An antibody Fv against a gammaproteobacterial antibiotic biosynthesis monooxygenase

The target, an antibiotic biosynthesis monooxygenase from Gammaproteobacteria: MAIGIIARLKIKEGMNEEFEGIFLKLQAAVAEKEPGNNFYALHKSADDPQTYVVLEQYSDEDALKAHGGSDHFRSLGREMGKCMDGGPQLEQMQAV

The starting Fv: VH: EVQLVESGGGLVQPGGSLRLSCAASGYTFTDYAMHWVRQAPGKGLEWVGYNDIEEGTSNYNEKFKGRFTISSDKSKNTAYLQMNSLRAEDTAVYYCSRENDDGQLDYWGQGTLVTVSS VL: DIQMTQSPSSLSASVGDRVTITCRASQAIGFQLAWYQQKPGKAPKLLIYSADTLQTGVPSRFSGSGSGTDFTLTISSLQPEDFATYYCQENLFGFITFGQGTKVEIK

Backbone model:
């Protein structure tokens, strides 16, 4: 069954454009290299300009594991981490 | 052979400062982030923060932000942990550890003991 | 902030026993979980990463399982050298949290 992920990220003041640029590179790499990813999309909160949510879906657990272990996610994730104000808040769910 | 060697630990008074060093060898220093992890006597592991050696940027456990500074010197293959406003609860063995390509702490130093006591 | 809670805090076991240690994350972390072994006076040693992948050189009696919030480390037949403290650890974008540890002692 497909697996949904919500990742809520807080971004340091002044780093929004840098973070968004890094995410676009990551999104492109996911689209190119991860056939098991169904979608990978960044959203900015309407209420808080420093809060973003990534909406993700993977076809199965193997696809989710491949995402987390990929070179592009680890490399670009480290770059995104420098923009983040603390760690992410995550929720995992089952597709219906 | 990858080696990490911490130094600079010792006895310090409350309110004091201390700088720890982590000398790295056996690999390309700029390719890996360096983390600091501490362990109070008889207690578990507690992450302090890291320095991205290539970019020179750092992130911290929120608990230590403002008191501790993590940095590095690429020319000396050395990472640093500057600790200010030390308190008794900062007494611990401090380890440095390298983050590998899989995001895990694969090599650790032997640790250096910091004792904060009046 | 993510909290990592291990169970039990300590256990006593005999050589040859099957030992199971659990780790619960306060938020789903996918497969981003590692297990470390630490012997007294030594630095921790990486055993398992990505929840279930053995680090090179780690004996096959160690195994990991789980995803999301609930993870397990299993030692299928405990050996004398396995008496140690075990820690789970998450790493998300470079932000790390360790569990409080599980001490495995000789019965």
């Amino acid at each position: 069954m497909a697996i949904g992920i919500i990742a809520r990220l807080k971004i340091k003041e002044g780093m929004n454009e840098e973070f968004e640029g890094i995410f676009l590179k990551l999104q492109a790499a996911v689209a190119e290299k991860e056939p098991g990813n169904n979608f990978y999309a960044l959203h900015k909160s309407a209420d808080d300009p420093q809060t973003y949510v990534v909406l993700e879906q993977y076809s199965d657990e193997d696809a989710l594991k491949a995402h987390g272990g990929s070179d592009h996610f680890r490399s670009l994730g480290r770059e995104m981490g420098k923009c983040m104000d603390g760690g992410p808040q995550l929720e995992q769910m089952q597709a219906v | 052979e990858v080696q990490l060697v911490e130094s600079g630990g010792g006895l310090v008074q409350p309110g004091g400062s201390l700088r720890l060093s982590c000398a790295a060898s056996g690999y390309t220093f700029t390719d890996y982030a360096m983390h600091w992890v501490r362990q109070a006597p008889g207690k578990g592991l507690e992450w302090v923060g890291y320095n991205d050696i290539e970019e020179g940027t750092s992130n911290y456990n929120e608990k230590f932000k403002g008191r501790f500074t993590i940095s590095s010197d690429k020319s000396k293959n050395t990472a640093y942990l500057q600790m200010n406003s030390l308190r008794a609860e900062d007494t611990a063995v401090y380890y440095c550890s390298r983050e590998n390509d899989d995001g895990q702490l694969d090599y650790w130093g032997q640790g250096t003991l910091v004792t904060v006591s009046s | 902030d993510i909290q990592m809670t291990q169970s039990p805090s300590s256990l006593s076991a005999s050589v040859g026993d099957r030992v199971t240690i659990t780790c619960r994350a306060s938020q789903a972390i996918g497969f981003q979980l590692a297990w470390y072994q630490q012997k007294p006076g030594k630095a921790p040693k990486l055993l398992i990463y990505s929840a279930d992948t053995l680090q090179t050189g780690v004996p096959s009696r160690f195994s990991g399982s789980g995803s999301g919030t609930d993870f397990t480390l299993t030692i299928s037949s405990l050996q004398p050298e396995d008496f140690a403290t075990y820690y789970c650890q998450e790493n998300l974008f470079g932000f790390i949290t360790f569990g409080q540890g599980t001490k495995v002692e000789i019965k």

The Fv sits over a helical stretch of the target and the loop and strand that follow it. The heavy chain faces the basic residues R74, R78 and K82. CDR-L3 meets a largely nonpolar patch around F73, M80, M84 and P88, and CDR-L1 lies near E61 and K65. Binder residues carry H: or L:, target residues have no prefix, and numbering runs sequentially along each chain rather than by an antibody scheme. All structures and outcomes here reflect a model's prediction of the interface, and none comes from the bench.

The first candidate, L:F31->M + L:L92->V, ranks far lower than the start. In CDR-L1, the L:F31 ring lies against E61 and K65, while methionine keeps only K65. In CDR-L3, the shorter valine holds P88 but no longer reaches L90. Both mutations give up contact, so either could be responsible.

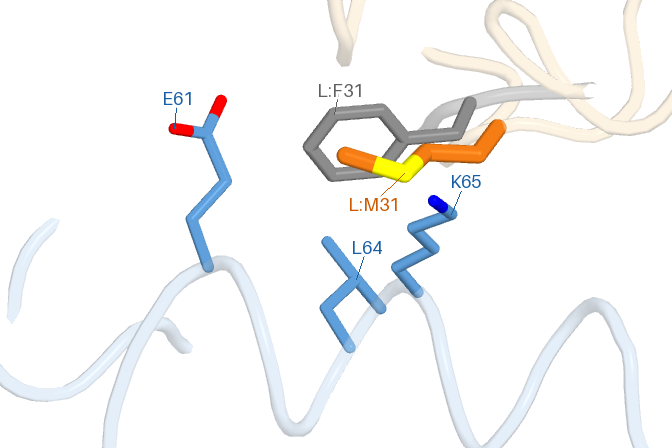
L:F31->M beside E61, L64 and K65, with the old side chain gray, the new one orange and target residues blue. These views use one predicted model apiece and draw its polar contacts as dashes; a bond that most other predictions lack is treated as absent in the text.

With H:D102->P + L:F31->Y, computed binding goes down. Proline in CDR-H3 trades a salt bridge to R74 for packing against R78. The tyrosine leaves E61 and K65 and only grazes G68 and G69, and the L:D52 salt bridge to K65 disappears. Lost charge pairing and a displaced ring are both plausible costs.

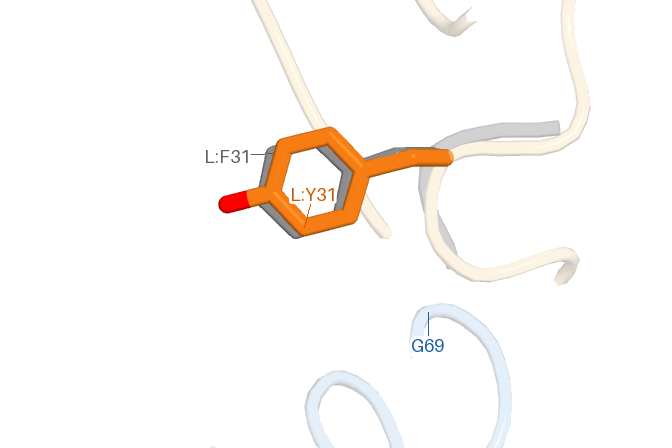
L:F31->Y near G69, with the old binder laid onto the new pose.

L:F93->Y makes predicted binding stronger. This CDR-L3 ring stays nestled among F73, G77, M80, M84 and P88, and as tyrosine it also reaches L9. Elsewhere, H:Y50 settles against R78 and H:T57 hydrogen-bonds to K82, though H:N59 lets go of K12. The gain may come from filling the patch more fully while keeping its aromatic partner. This becomes the best design so far.

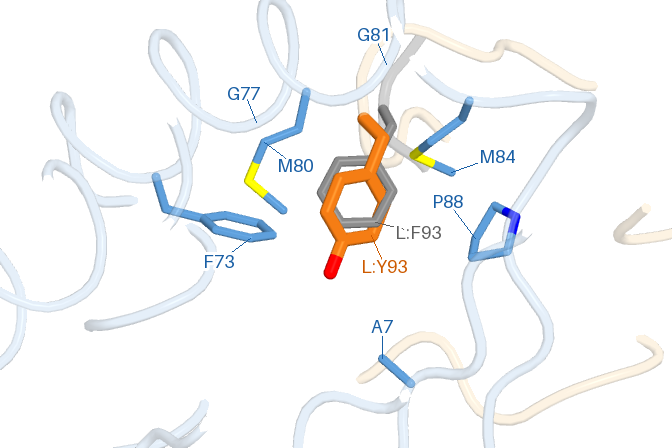
L:F93->Y among A7, F73, G77, M80, G81, M84 and P88.

H:D52->E leaves the ranking about the same. The longer acid in CDR-H2 moves its salt bridge from K82 to R78, apparently an even exchange between neighboring positive charges. The aspartate stays.

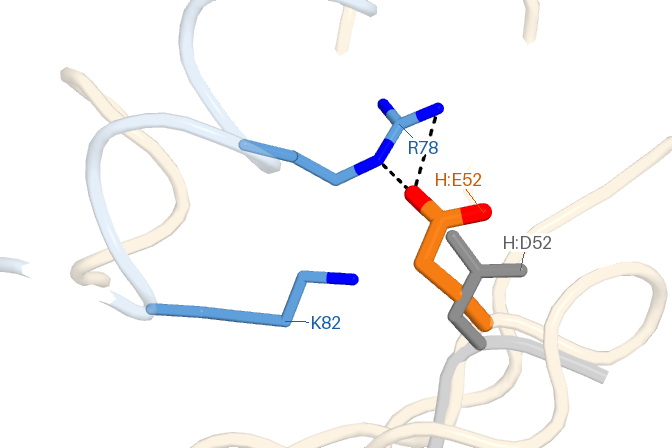
H:D52->E with R78 and K82.

Computed binding drops sharply for H:E99->D + L:Y93->D. The shortened CDR-H3 acid loses R78, and the aspartate at L:93 abandons the nonpolar patch, touching only G87. The pose shifts, and CDR-H2 loses its salt bridge and hydrogen bond to K82. A small charged group is a poor chemical substitute for the ring, although the two mutations cannot be separated here.

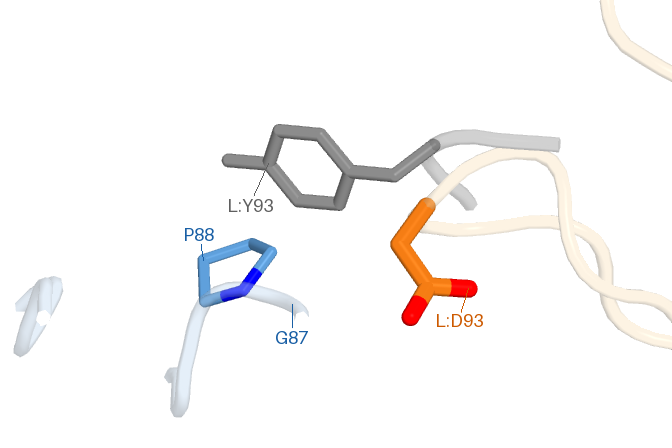
L:Y93->D near G87 and P88, with the old binder laid onto the new pose.

L:Y93->Q on its own ranks lower. Glutamine retains G77 and M84 but loses L9, F73, M80 and P88. Even without a charge, a slim polar side chain seems unable to replace the broad face of an aromatic ring.

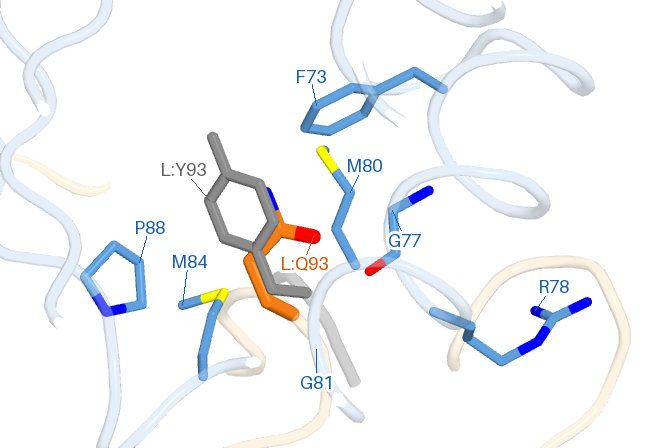
L:Y93->Q with F73, G77, R78, M80, G81, M84 and P88.

For H:Y50->D + H:T57->L, both in CDR-H2, predicted binding is weaker. H:Y50 lies against R78 and hydrogen-bonds to its backbone, and aspartate replaces this with a salt bridge. Leucine swaps the threonine's hydrogen bond to K82 for packing. H:E55 also ends up near the like-charged E18. Adding a salt bridge is not enough, perhaps because the ring is lost to make it.

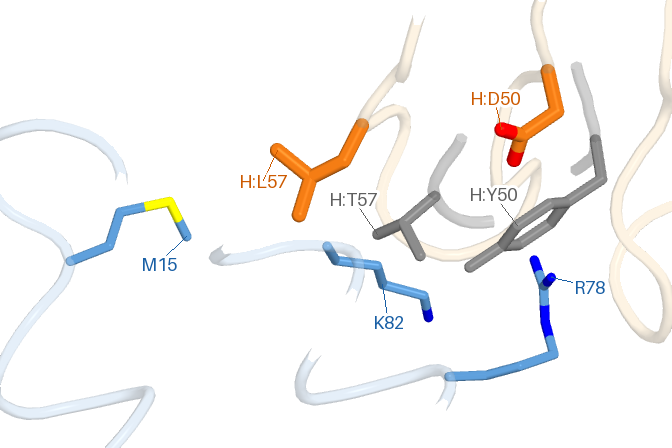
H:Y50->D + H:T57->L beside M15, R78 and K82.

H:E99->N sends computed binding down. Glutamate forms a salt bridge with R78, whereas the shorter, neutral asparagine hardly meets it. New contacts between H:E62 and G86 do not make up the difference, which suggests that this charge pair matters.

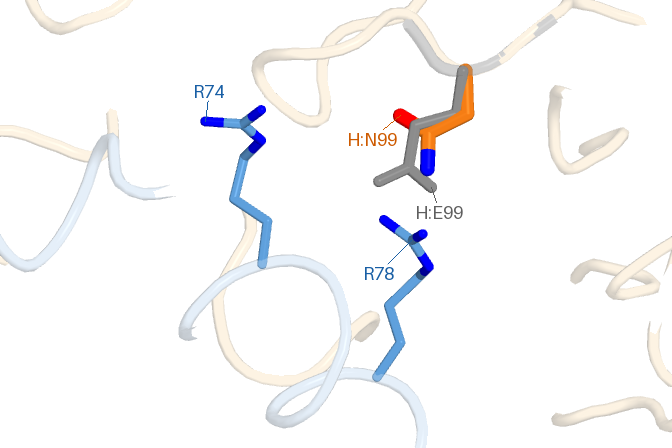
H:E99->N with R74 and R78.

The candidate H:T57->I + H:G103->L ranks higher. Isoleucine rests against K82 where threonine made a hydrogen bond. In CDR-H3, glycine only skimmed R74, and leucine now lies against both R74 and R78. Lysine and arginine have long hydrocarbon stems, so nonpolar side chains can cover them while leaving the charged tips available. H:Y50 gains a hydrogen bond to R78, and H:N59 regains K12. Neither mutation can take sole credit, and both join L:Y93 in the best design so far.

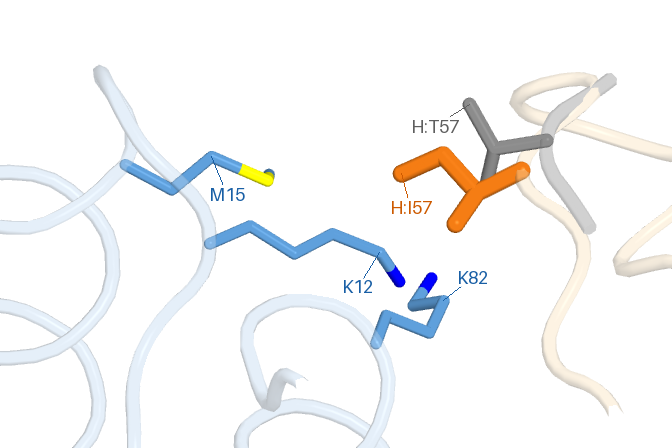
H:T57->I near K12, M15 and K82, with the old binder laid onto the new pose.

Tried alone on this background, H:E99->D gives weaker predicted binding. The salt bridge to R78 survives, but H:Y50 loses its hold on R78 and H:L103 comes off R74. A shorter acid may make its bridge only by disturbing the surrounding packing, so length appears to count along with charge.

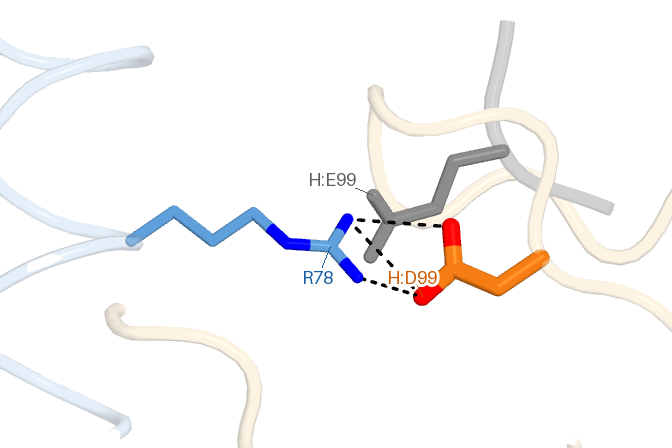
H:E99->D with R78.

L:G94->E + L:F95->I, both in CDR-L3, ranks lower. The glutamate only brushes R74, R78 and G81, forming no salt bridge. L:F95 covers G81, M84, G86 and G87, where glycines let a flat ring approach the backbone, but isoleucine finds no lasting contact. The pose shifts and H:D52 loses K82. Losing the ring or losing the glycine's flexibility could each unsettle the loop.

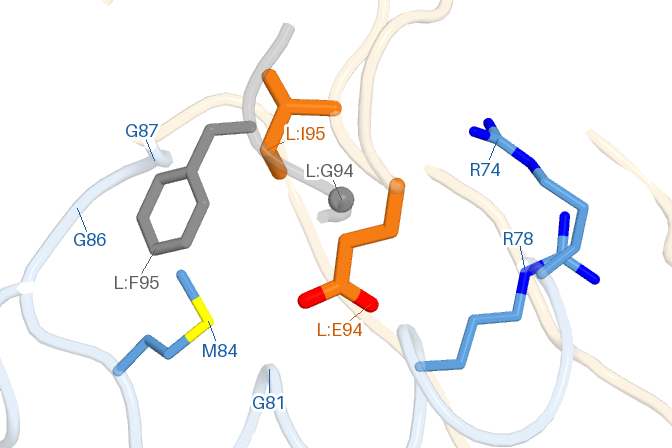
L:G94->E + L:F95->I with R74, R78, G81, M84, G86 and G87.

Computed binding also goes down with H:Y50->Q. Tyrosine both lies against R78 and hydrogen-bonds to it, while glutamine makes no stable contact with the target. This single mutation supports the idea that R78 favors a ring beside it.

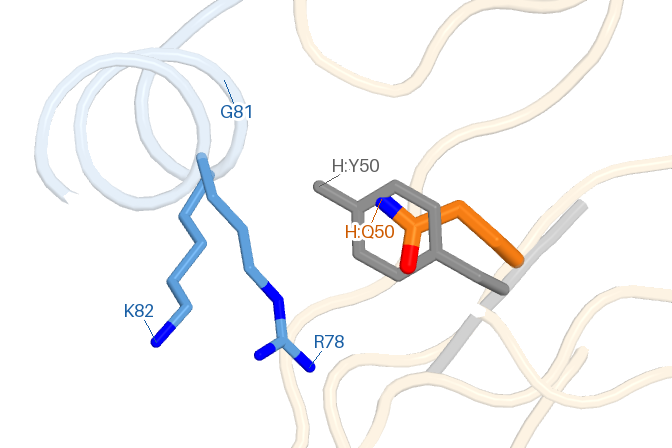
H:Y50->Q near R78, G81 and K82.

L:G30->P makes no real difference to predicted binding. Proline gives this previously unengaged CDR-L1 position a contact with L64, and L:S50 picks up a hydrogen bond to R74. The contacts do not explain why these additions bring no gain, and the glycine is kept.

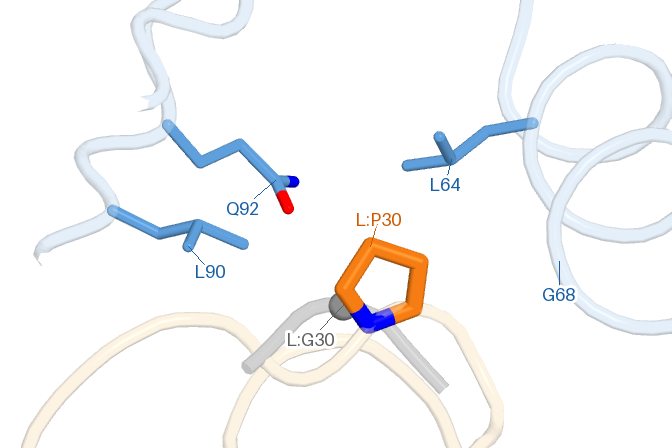
L:G30->P with L64, G68, L90 and Q92.

Predicted binding is much weaker for H:Y50->R + L:F95->V. The arginine only skirts R78, G81 and K82, and brings positive charge to an already basic surface. Valine keeps G86 and G87 but falls short of G81 and M84. The framework salt bridge from H:K65 to D85 goes too. Removing both rings probably contributes to the size of the drop.

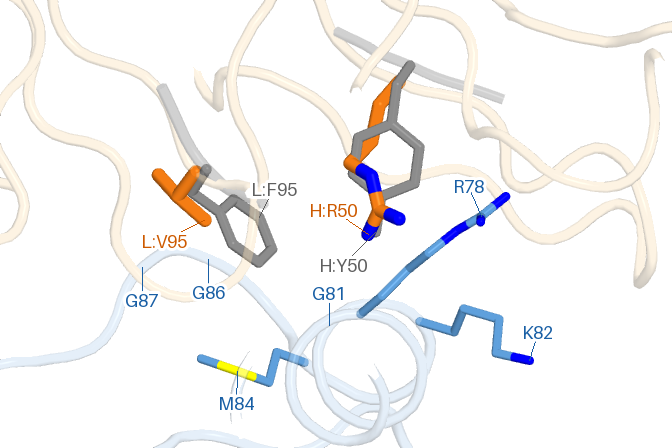
H:Y50->R + L:F95->V with R78, G81, K82, M84, G86 and G87.

H:D102->E ranks about level with the best design so far and is not carried forward. The aspartate's salt bridge to R74 gives way to a glancing contact. That bridge therefore looks more dispensable than the one from H:E99 to R78.

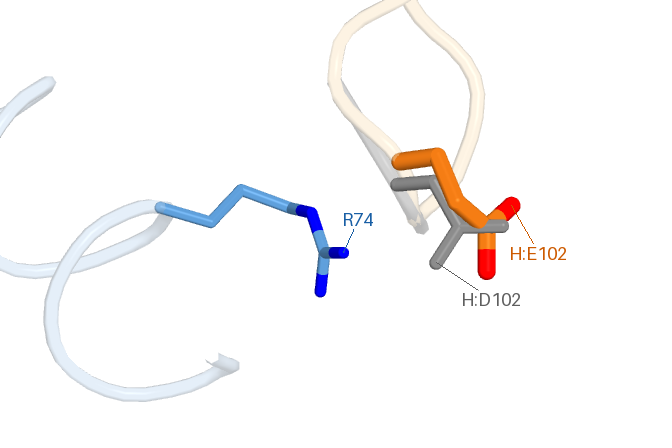
H:D102->E with R74.

With L:A28->H, computed binding is essentially unchanged. Histidine keeps the alanine's contact with Q92 and adds L64, while L:Q32 loses its hydrogen bond to the G68 backbone. The gain and loss may cancel, and alanine stays.

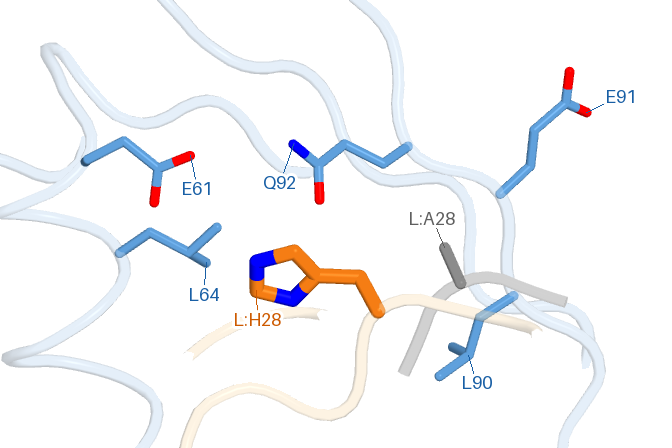
L:A28->H with E61, L64, L90, E91 and Q92.

L:Q27->L + L:A28->Q likewise holds the ranking steady and is set aside. Leucine settles against L90, which the original glutamine only brushed, and the new glutamine at L:28 meets L64 instead of Q92. Meanwhile L:L92 loses L90. This edge of CDR-L1 seems to redistribute contact without much net effect.

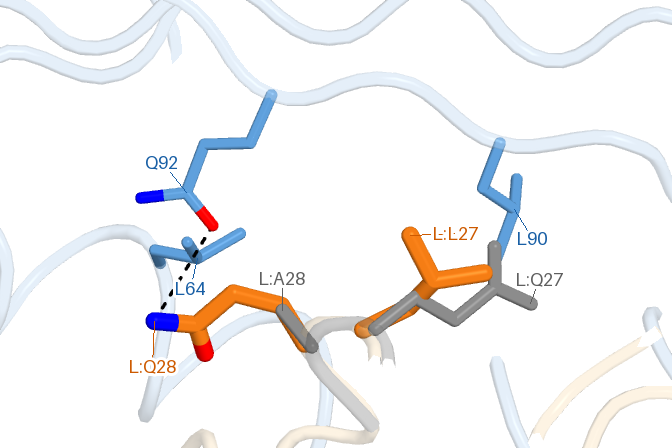
L:Q27->L + L:A28->Q near L64, L90 and Q92, with the old binder laid onto the new pose.

H:L103->Y + L:Y93->E ranks lower. The new tyrosine keeps R74 and hydrogen-bonds to D71, but gives up R78. Glutamate at L:93 retains only F73 and P88 from the patch, and H:D52 loses K82. The result fits the other polar replacements of L:Y93, though H:Y103 may share the cost.

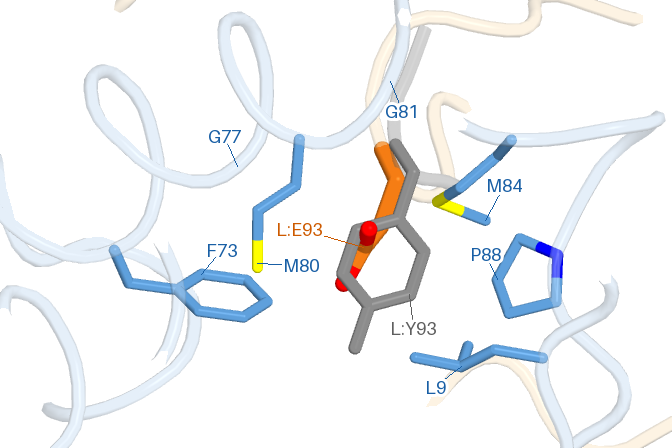
L:Y93->E among L9, F73, G77, M80, G81, M84 and P88.

The best design overall carries L:F93->Y + H:T57->I + H:G103->L. It ranks higher than the start, and its interface is predicted with confidence.

Its sequence: VH: EVQLVESGGGLVQPGGSLRLSCAASGYTFTDYAMHWVRQAPGKGLEWVGYNDIEEGISNYNEKFKGRFTISSDKSKNTAYLQMNSLRAEDTAVYYCSRENDDLQLDYWGQGTLVTVSS VL: DIQMTQSPSSLSASVGDRVTITCRASQAIGFQLAWYQQKPGKAPKLLIYSADTLQTGVPSRFSGSGSGTDFTLTISSLQPEDFATYYCQENLYGFITFGQGTKVEIK

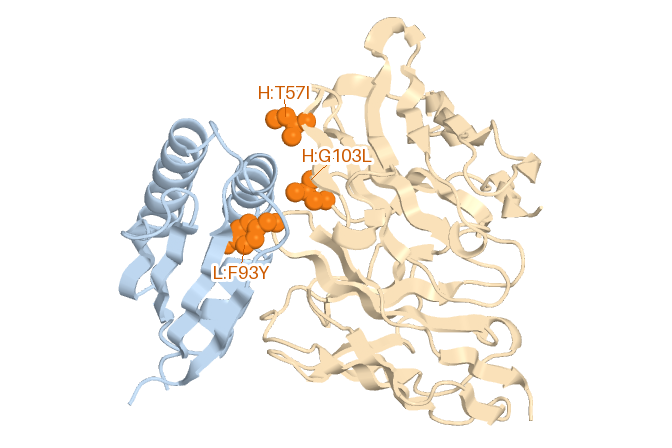
The final complex, with the target pale blue, the binder pale orange and the side chains that differ from the start as orange spheres.

On this target, the predictions favor aromatic rings in CDR-L3. Tyrosine at L:93 best suits the patch formed by L9, F73, G77, M80, M84 and P88, and phenylalanine at L:95 covers M84 and the nearby glycines. L:F31 and L:L92 are also worth keeping, although they, like L:F95, were changed only in pairs.

Along the basic helix, the predictions favor charge pairing combined with packing. R78 is best served by glutamate at H:99 and tyrosine at H:50, while leucine at H:103 and isoleucine at H:57, favored as a pair, cover R74, R78 and K82. Either acid is tolerated at H:52 and H:102, and L:27, L:28 and L:30 accept the changes tried without benefit. The changes to avoid are replacing the L:93 ring with a polar or acidic side chain, giving up the H:50 ring, and shortening or neutralizing H:E99.